# A nanobody against an Smr domain

The surface this nanobody covers combines a strand, one face of a helix and the loops beside them, mixing hydrophobic side chains with acidic ones. It belongs to an Smr domain-containing protein from Gammaproteobacteria. Every structure and outcome here is a computational prediction, and none comes from an assay.

Target: MPLLNEDGPTRYARDDVSTYEVKRLRRGVYVPDVFLDMHGMTQQEAKRELGAMIAYCIKNEISCACVQHGIGKHILKQKAPLWLAQHPDVMAFHQAPLEFGGDGALLVLLSIPEK

Starting binder: QVQLVESGGGLVQAGGSLRLSCAVSGRTFSRINIGWFRQAPGKEREFVAGIAAINDAIYVADSAKGRFTISRDNAKNSVYLQMDSLKPEDTALYYCAADVGHPQIFSRGPGSYDYWGQGTQVTVSS

Backbone model:
Amino acid sequence: MPLLNEDGPTRYARDDVSTYEVKRLRRGVYVPDVFLDMHGMTQQEAKRELGAMIAYCIKNEISCACVQHGIGKHILKQKAPLWLAQHPDVMAFHQAPLEFGGDGALLVLLSIPEK
Amino acid sequence: QVQLVESGGGLVQAGGSLRLSCAVSGRTFSRINIGWFRQAPGKEREFVAGIAAINDAIYVADSAKGRFTISRDNAKNSVYLQMDSLKPEDTALYYCAADVGHPQIFSRGPGSYDYWGQGTQVTVSS
Repeated sequence: MPLLNEDGPTRYARDDVSTYEVKRLRRGVYVPDVFLDMHGMTQQEAKRELGAMIAYCIKNEISCACVQHGIGKHILKQKAPLWLAQHPDVMAFHQAPLEFGGDGALLVLLSIPEK
Repeated sequence: QVQLVESGGGLVQAGGSLRLSCAVSGRTFSRINIGWFRQAPGKEREFVAGIAAINDAIYVADSAKGRFTISRDNAKNSVYLQMDSLKPEDTALYYCAADVGHPQIFSRGPGSYDYWGQGTQVTVSS
């Protein structure tokens, strides 16, 4: 289960993924090549665009994306982690490093299927 | 149908400045993600800087941070790349490119861009 509204940053690892990958996301080892900006979206739009972003990344063999959801008690900050944790291709995510939006964003690690 | 025309390239001494322009015609300019890419001989095309359709969010490659500035002028349907403190390693053919498929998703990868200009040469001498 993702850690939401906790004393620490939002974070998640799929059951088969080492929590070490979450530490690598936190430390900036993974640099995102795709950015989704959800500011101003409805929940329905944001859920759809998260799915589109993941599909886009997998098609283009991109394993790290950045999702910008907003800060504070923004509803998308609360919902996006839940939607991401339900997607089978999401391996892990963590609150983004400051350079990629910090508390207003997530870095998301995606599994790229073998061909 | 999107067409992109770059201009502003040329020969400049190290430490100098150039301003590249990308004139965009065709579909609605304000819903298009624009990226600047460059390719030096023998190297792969690399992302330099881009500006998103949504909120004009700006993305700059580490190699260009602090030196290059990108801006958008919707009235002129143009994107500008101001290049300051130029170095010989900035020598390359510079392209602007447009991604029209998903304005909400900005990509630094060249494979995401459907439309490309012909490029403008930037040469920085020692």

Numbering runs sequentially along each chain, without an antibody scheme. At the start, the binder's CDR3 loop pairs backbones with the target's Asp33 and Phe35 and reaches the helix at Glu49, Met53 and Tyr56. CDR2 meets the strand at Phe35 and Asp37. Each trial makes one substitution in the running best.

## CDR3 and the strand around Phe35

The variant with valine in place of the binder's Ile105 is predicted to lose much of its affinity. Isoleucine rests against the target's Met53, while valine only grazes Val34, Phe35 and Leu36. One carbon shorter, it probably cannot reach the helix.

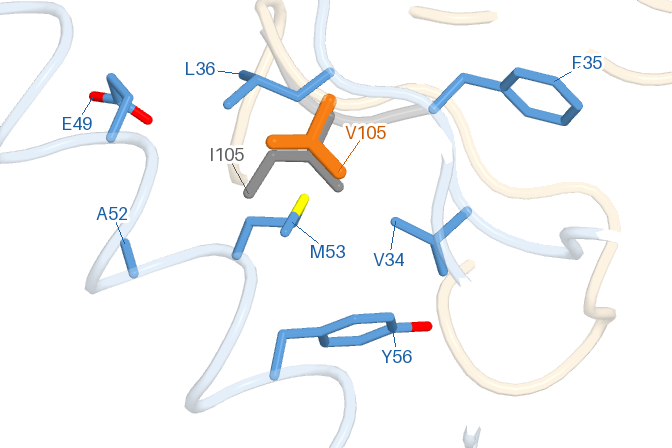
Valine in place of Ile105 near Phe35 and Met53, with the old side chain gray, the new one orange and target residues blue. The close-ups each come from a single predicted structure, whose polar contacts are dashed; some don't hold up in repeat predictions, and the text doesn't count them.

Here's my read on serine in place of Gly109 in CDR3: a predicted gain in affinity. Glycine just brushes the target's Asp33, whereas serine settles against Ile62. A small side chain seems to add contact without crowding, and this becomes the running best.

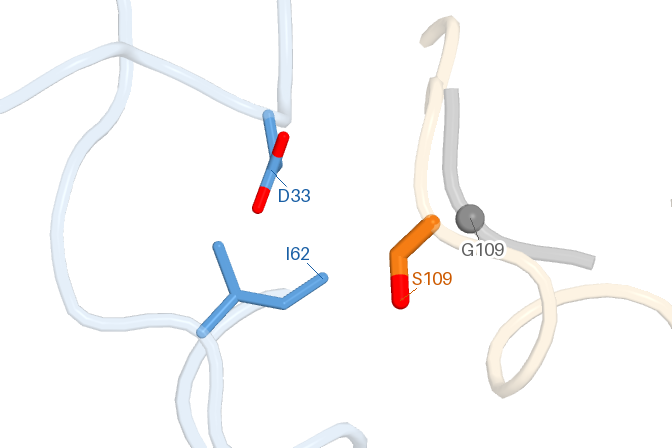
Serine in place of Gly109, with the target's Asp33 and Ile62.

Checked in silico, phenylalanine in place of Tyr59 in CDR2 looks like a wash. Either ring lies against the target's Phe35, suggesting that the hydroxyl adds little. The running best keeps tyrosine.

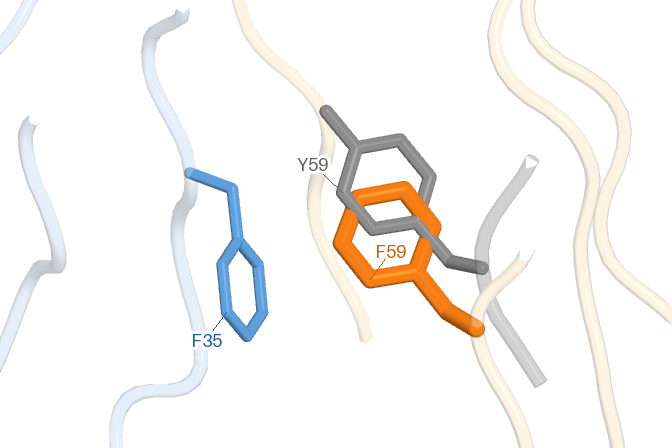
Phenylalanine in place of Tyr59, beside the target's Phe35.

With valine in place of Phe106 in CDR3, the binder gains predicted affinity. The backbone hydrogen bond to the target's Phe35 persists. Elsewhere, the binder's Tyr59 picks up Phe100, His102 meets Ala52 and Arg108 bonds to the backbone of Pro32, although Ile105 leaves Ala52. Valine favors strand conformations and may help the loop settle. It is carried forward.

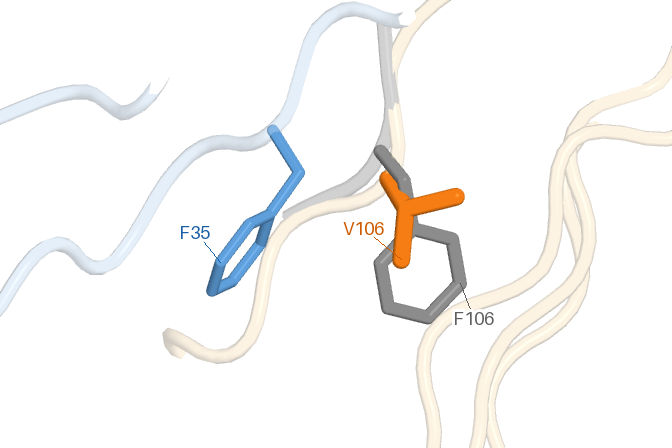
Valine in place of Phe106, beside the target's Phe35.

## The edges at Asp37 and Ile62

Glutamate in place of Ala57 in CDR2 reads as a large loss in predicted affinity. Alanine lightly touches the target's Asp37, while glutamate presses a second negative charge against it. Repulsion is the likely cause, and the binder's Tyr59 also loses Phe100.

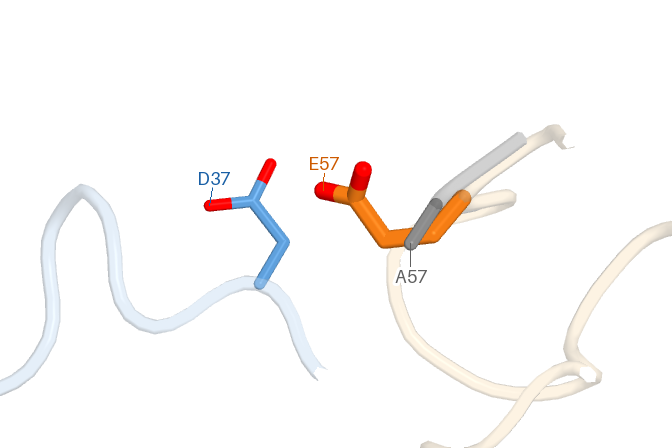
Glutamate in place of Ala57, beside the target's Asp37.

In silico, tyrosine in place of the binder's Ser109 looks like a major downgrade. In the running best, serine only skims the target's Asp33 and Ile62, and tyrosine lies more fully against Ile62. That contact doesn't explain the loss, though the ring may be too bulky for this turn.

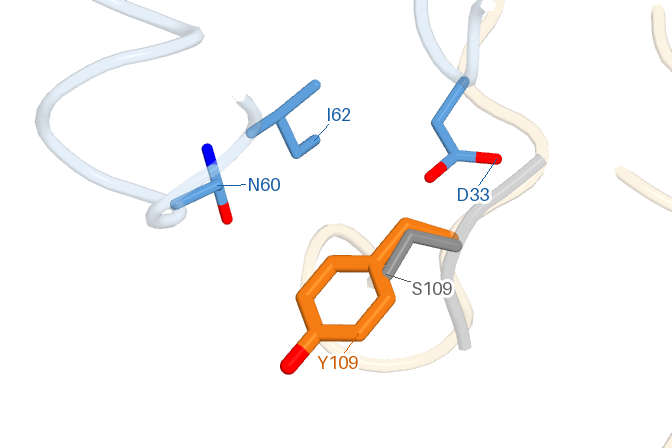
Tyrosine in place of Ser109, with the target's Asp33, Asn60 and Ile62.

The variant with tyrosine in place of Asn55 in CDR2 is expected to bind far more weakly. Asparagine sits at the fringe of the target's Asp37, while tyrosine reaches Met41 instead. A small polar residue may suit this acidic edge better, but the contacts leave the size of the drop unexplained.

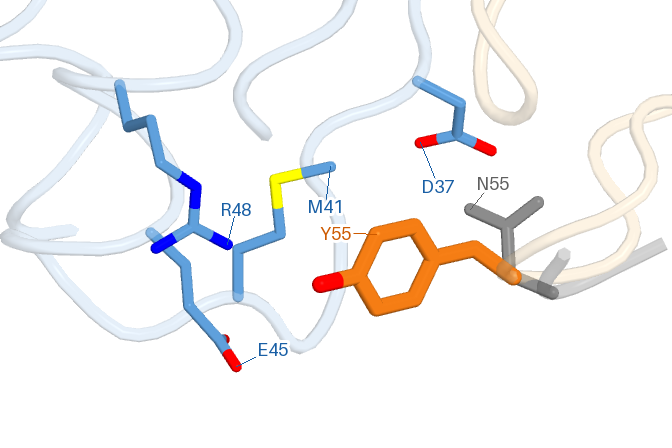
Tyrosine in place of Asn55, with the target's Asp37, Met41, Glu45 and Arg48.

## The helix face

My read on serine in place of His102 in CDR3 is a predicted loss in affinity. Histidine hydrogen-bonds to the target's Glu49 and leans on Ala52. Serine, apparently too short for that bond, only brushes Ala52 and Tyr56, and the binder's Tyr59 slips off Phe100.

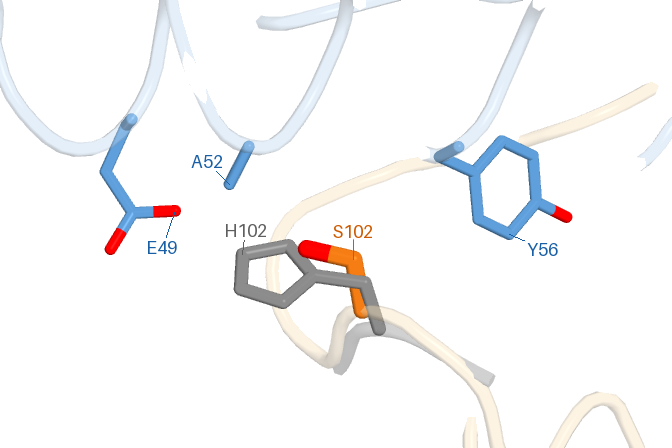
Serine in place of His102, with the target's Glu49, Ala52 and Tyr56.

Modelled with tyrosine in place of Ile105, the binder looks far worse. Isoleucine now nestles among the target's Val34, Met53 and Tyr56, and the tyrosine variant cannot be placed on the target with confidence. Given the valine result, this hydrophobic niche seems to demand a close fit.

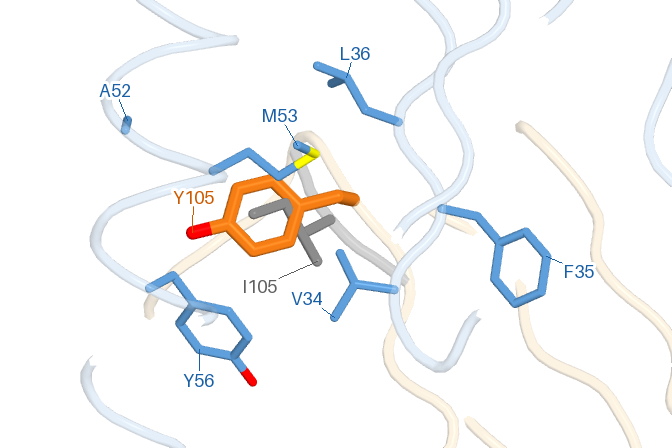
Tyrosine in place of Ile105, with the target's Val34, Phe35, Met53 and Tyr56.

The binder with aspartate in place of His102 loses predicted affinity. The hydrogen bond to the target's Glu49 gives way to two nearby negative charges. Repulsion may contribute, but neutral serine also falls short, so the shared problem is probably the loss of histidine's bond and its contact with Ala52.

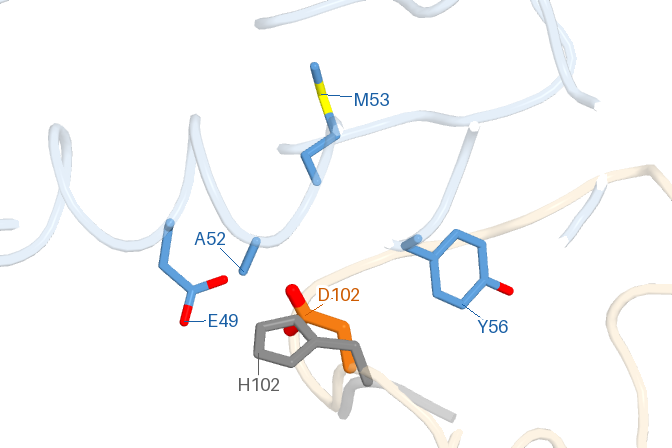
Aspartate in place of His102, with the target's Glu49, Ala52, Met53 and Tyr56.

For tyrosine in place of Ser107 in CDR3, the prediction is a steep loss in affinity. Serine hydrogen-bonds to the backbone of the target's Asp33 and tucks against Tyr56. The variant has no reliable bound arrangement, plausibly because a ring won't fit between the two.

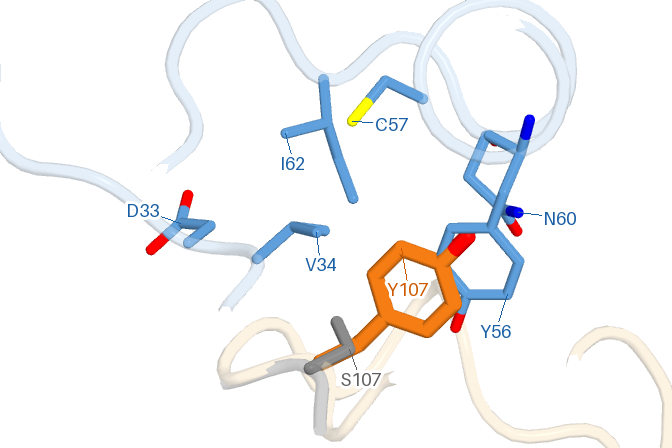
Tyrosine in place of Ser107, laid onto the earlier design's pose near the target's Asp33 and Tyr56.

Checked computationally, arginine in place of Ser112 in CDR3 looks like a severe downgrade. Serine makes only glancing contact with the target's Tyr56, Asn60 and Ile62. With arginine, where the binder sits becomes uncertain, so space here may be tighter than those light contacts suggest.

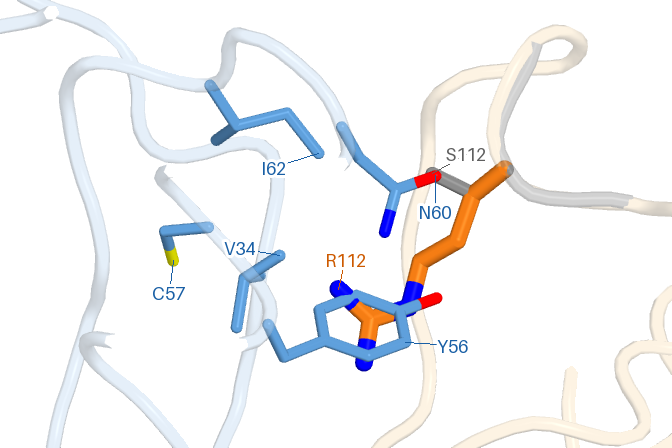
Arginine in place of Ser112, laid onto the earlier design's pose near the target's Tyr56, Asn60 and Ile62.

The variant with asparagine in place of Gln104 in CDR3 is predicted to gain affinity. Glutamine rests against the target's Glu49, and asparagine keeps that contact while adding a hydrogen bond. The shorter side chain seems to position its amide better for the carboxylate. This is the new running best.

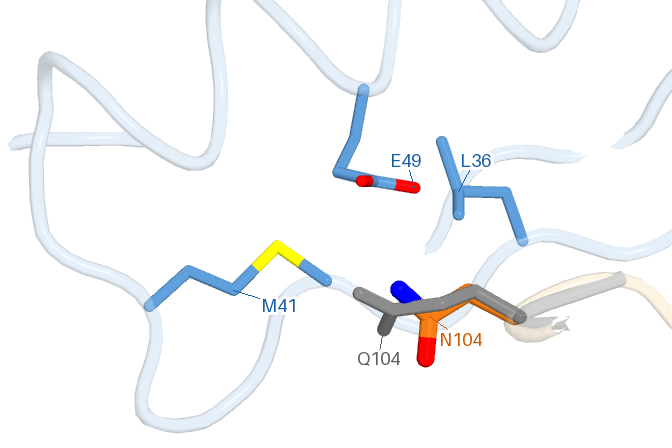
Asparagine in place of Gln104, with the target's Leu36, Met41 and Glu49.

## The flanks of CDR3 around Tyr56

I read tyrosine in place of the binder's Asp99 as a large predicted loss. Aspartate both touches and hydrogen-bonds to the target's Tyr56, while tyrosine keeps only the touch. The binder's Ile105 gains Val34, but His102 and Asn104 fit less closely against Glu49, and His102 leaves Ala52. Aspartate may hold the loop in position along the helix.

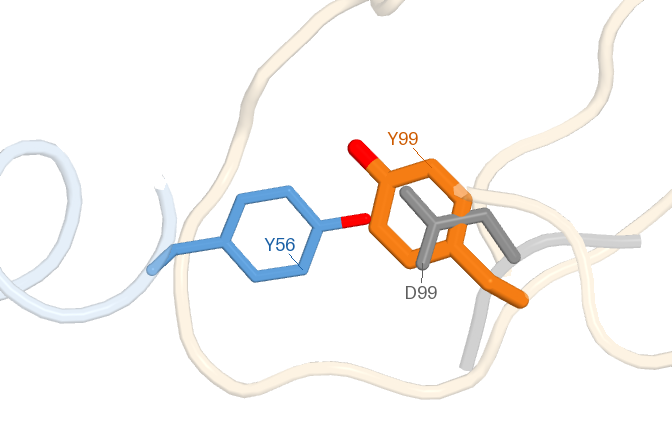
Tyrosine in place of Asp99, beside the target's Tyr56.

In silico, tryptophan in place of the binder's Ser112 looks much worse. Serine's light touch on the target's Tyr56, Asn60 and Ile62 gives way to a complex that cannot be modelled with confidence. As with arginine, bulk is the likely obstacle.

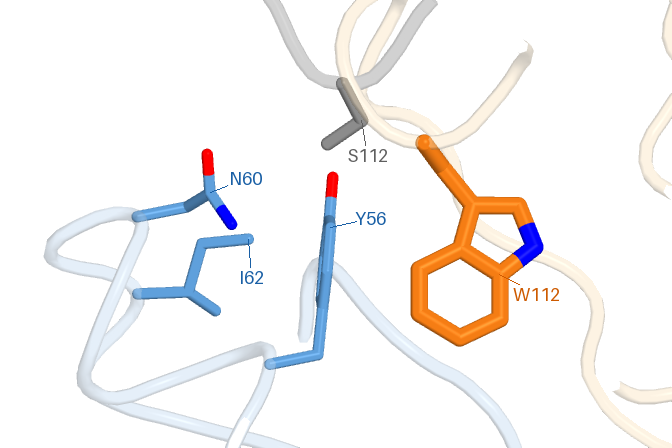
Tryptophan in place of Ser112, with the target's Tyr56, Asn60 and Ile62.

With phenylalanine in place of Ser112, the binder's predicted affinity falls sharply. The ring lies against the target's Tyr56, which serine only skims. The binder's His102 gains Tyr56 and Asn104 gains Met41, but Asp99 loses its hold on Tyr56 and His102 its bond to Glu49. The new contacts appear to displace more valuable ones.

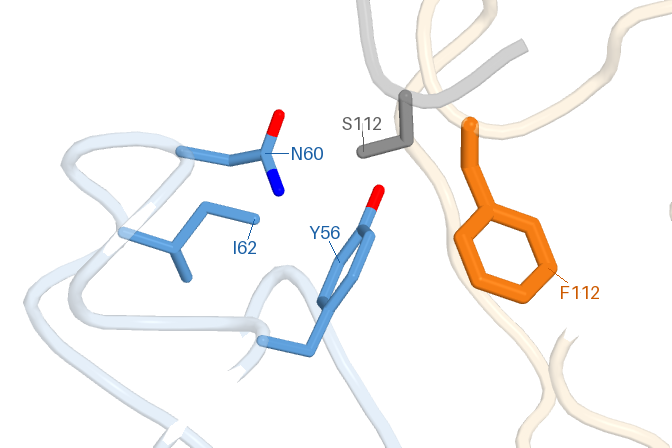
Phenylalanine in place of Ser112, with the target's Tyr56, Asn60 and Ile62.

My read on glutamate in place of Ser112 is a heavy loss in predicted affinity. It presses on the target's Asn60 and Ile62 more than serine does, and the binder's Ile105 gains Val34. However, Tyr59 loses Phe100, Asp99 loosens against Tyr56 and His102 against Glu49. Positive, aromatic and negative replacements all fare badly here, which points to size.

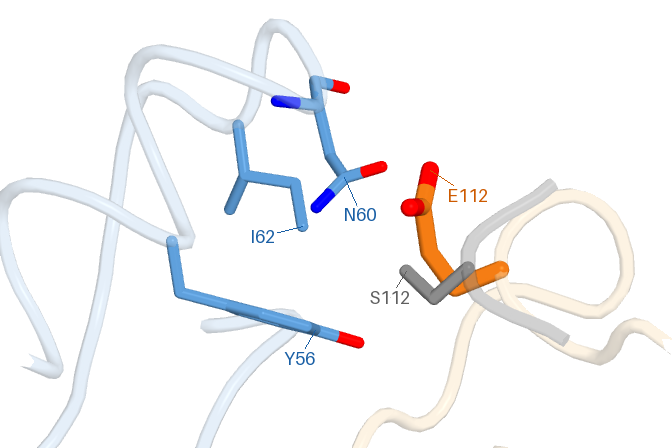
Glutamate in place of Ser112, with the target's Tyr56, Asn60 and Ile62.

## What this surface asks of a binder

The overall best carries serine in place of Gly109, valine in place of Phe106 and asparagine in place of Gln104. It is predicted to bind far better than the start, with a confidently modelled interface.

Final binder: QVQLVESGGGLVQAGGSLRLSCAVSGRTFSRINIGWFRQAPGKEREFVAGIAAINDAIYVADSAKGRFTISRDNAKNSVYLQMDSLKPEDTALYYCAADVGHPNIVSRSPGSYDYWGQGTQVTVSS

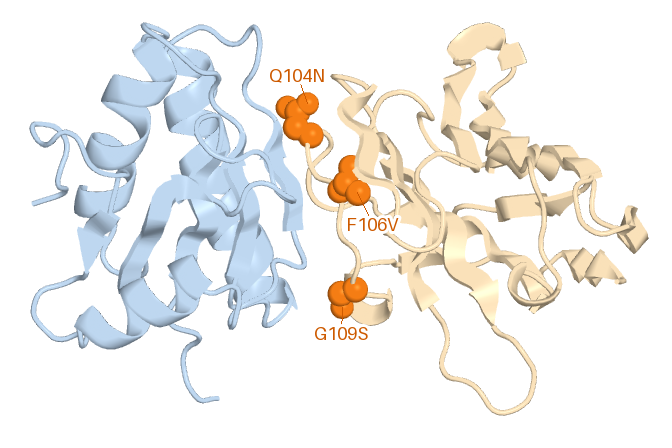
The final complex, with the target pale blue, the binder pale orange and the side chains that differ from the start as orange spheres.

The predictions favor a CDR3 that pairs with the target's backbone and fits closely against its helix. The binder's Val106 and Arg108 supply the pairing at Phe35 and Asp33, with Arg108 also forming a salt bridge to Asp33. Position 105 wants isoleucine against Met53 and Tyr56. The target's Glu49 suits hydrogen-bond donors of the right reach, histidine at 102 and asparagine at 104, while Tyr56 suits aspartate at 99.

Small residues are favored around these contacts: serine at the binder's 107, 109 and 112, asparagine at 55 and alanine at 57. Either aromatic ring tried at 59 serves against the target's Phe35. The things to avoid are negative charge beside the target's Asp37 or Glu49, a shorter or bulkier side chain at 105, and large side chains where the binder only lightly touches the surface.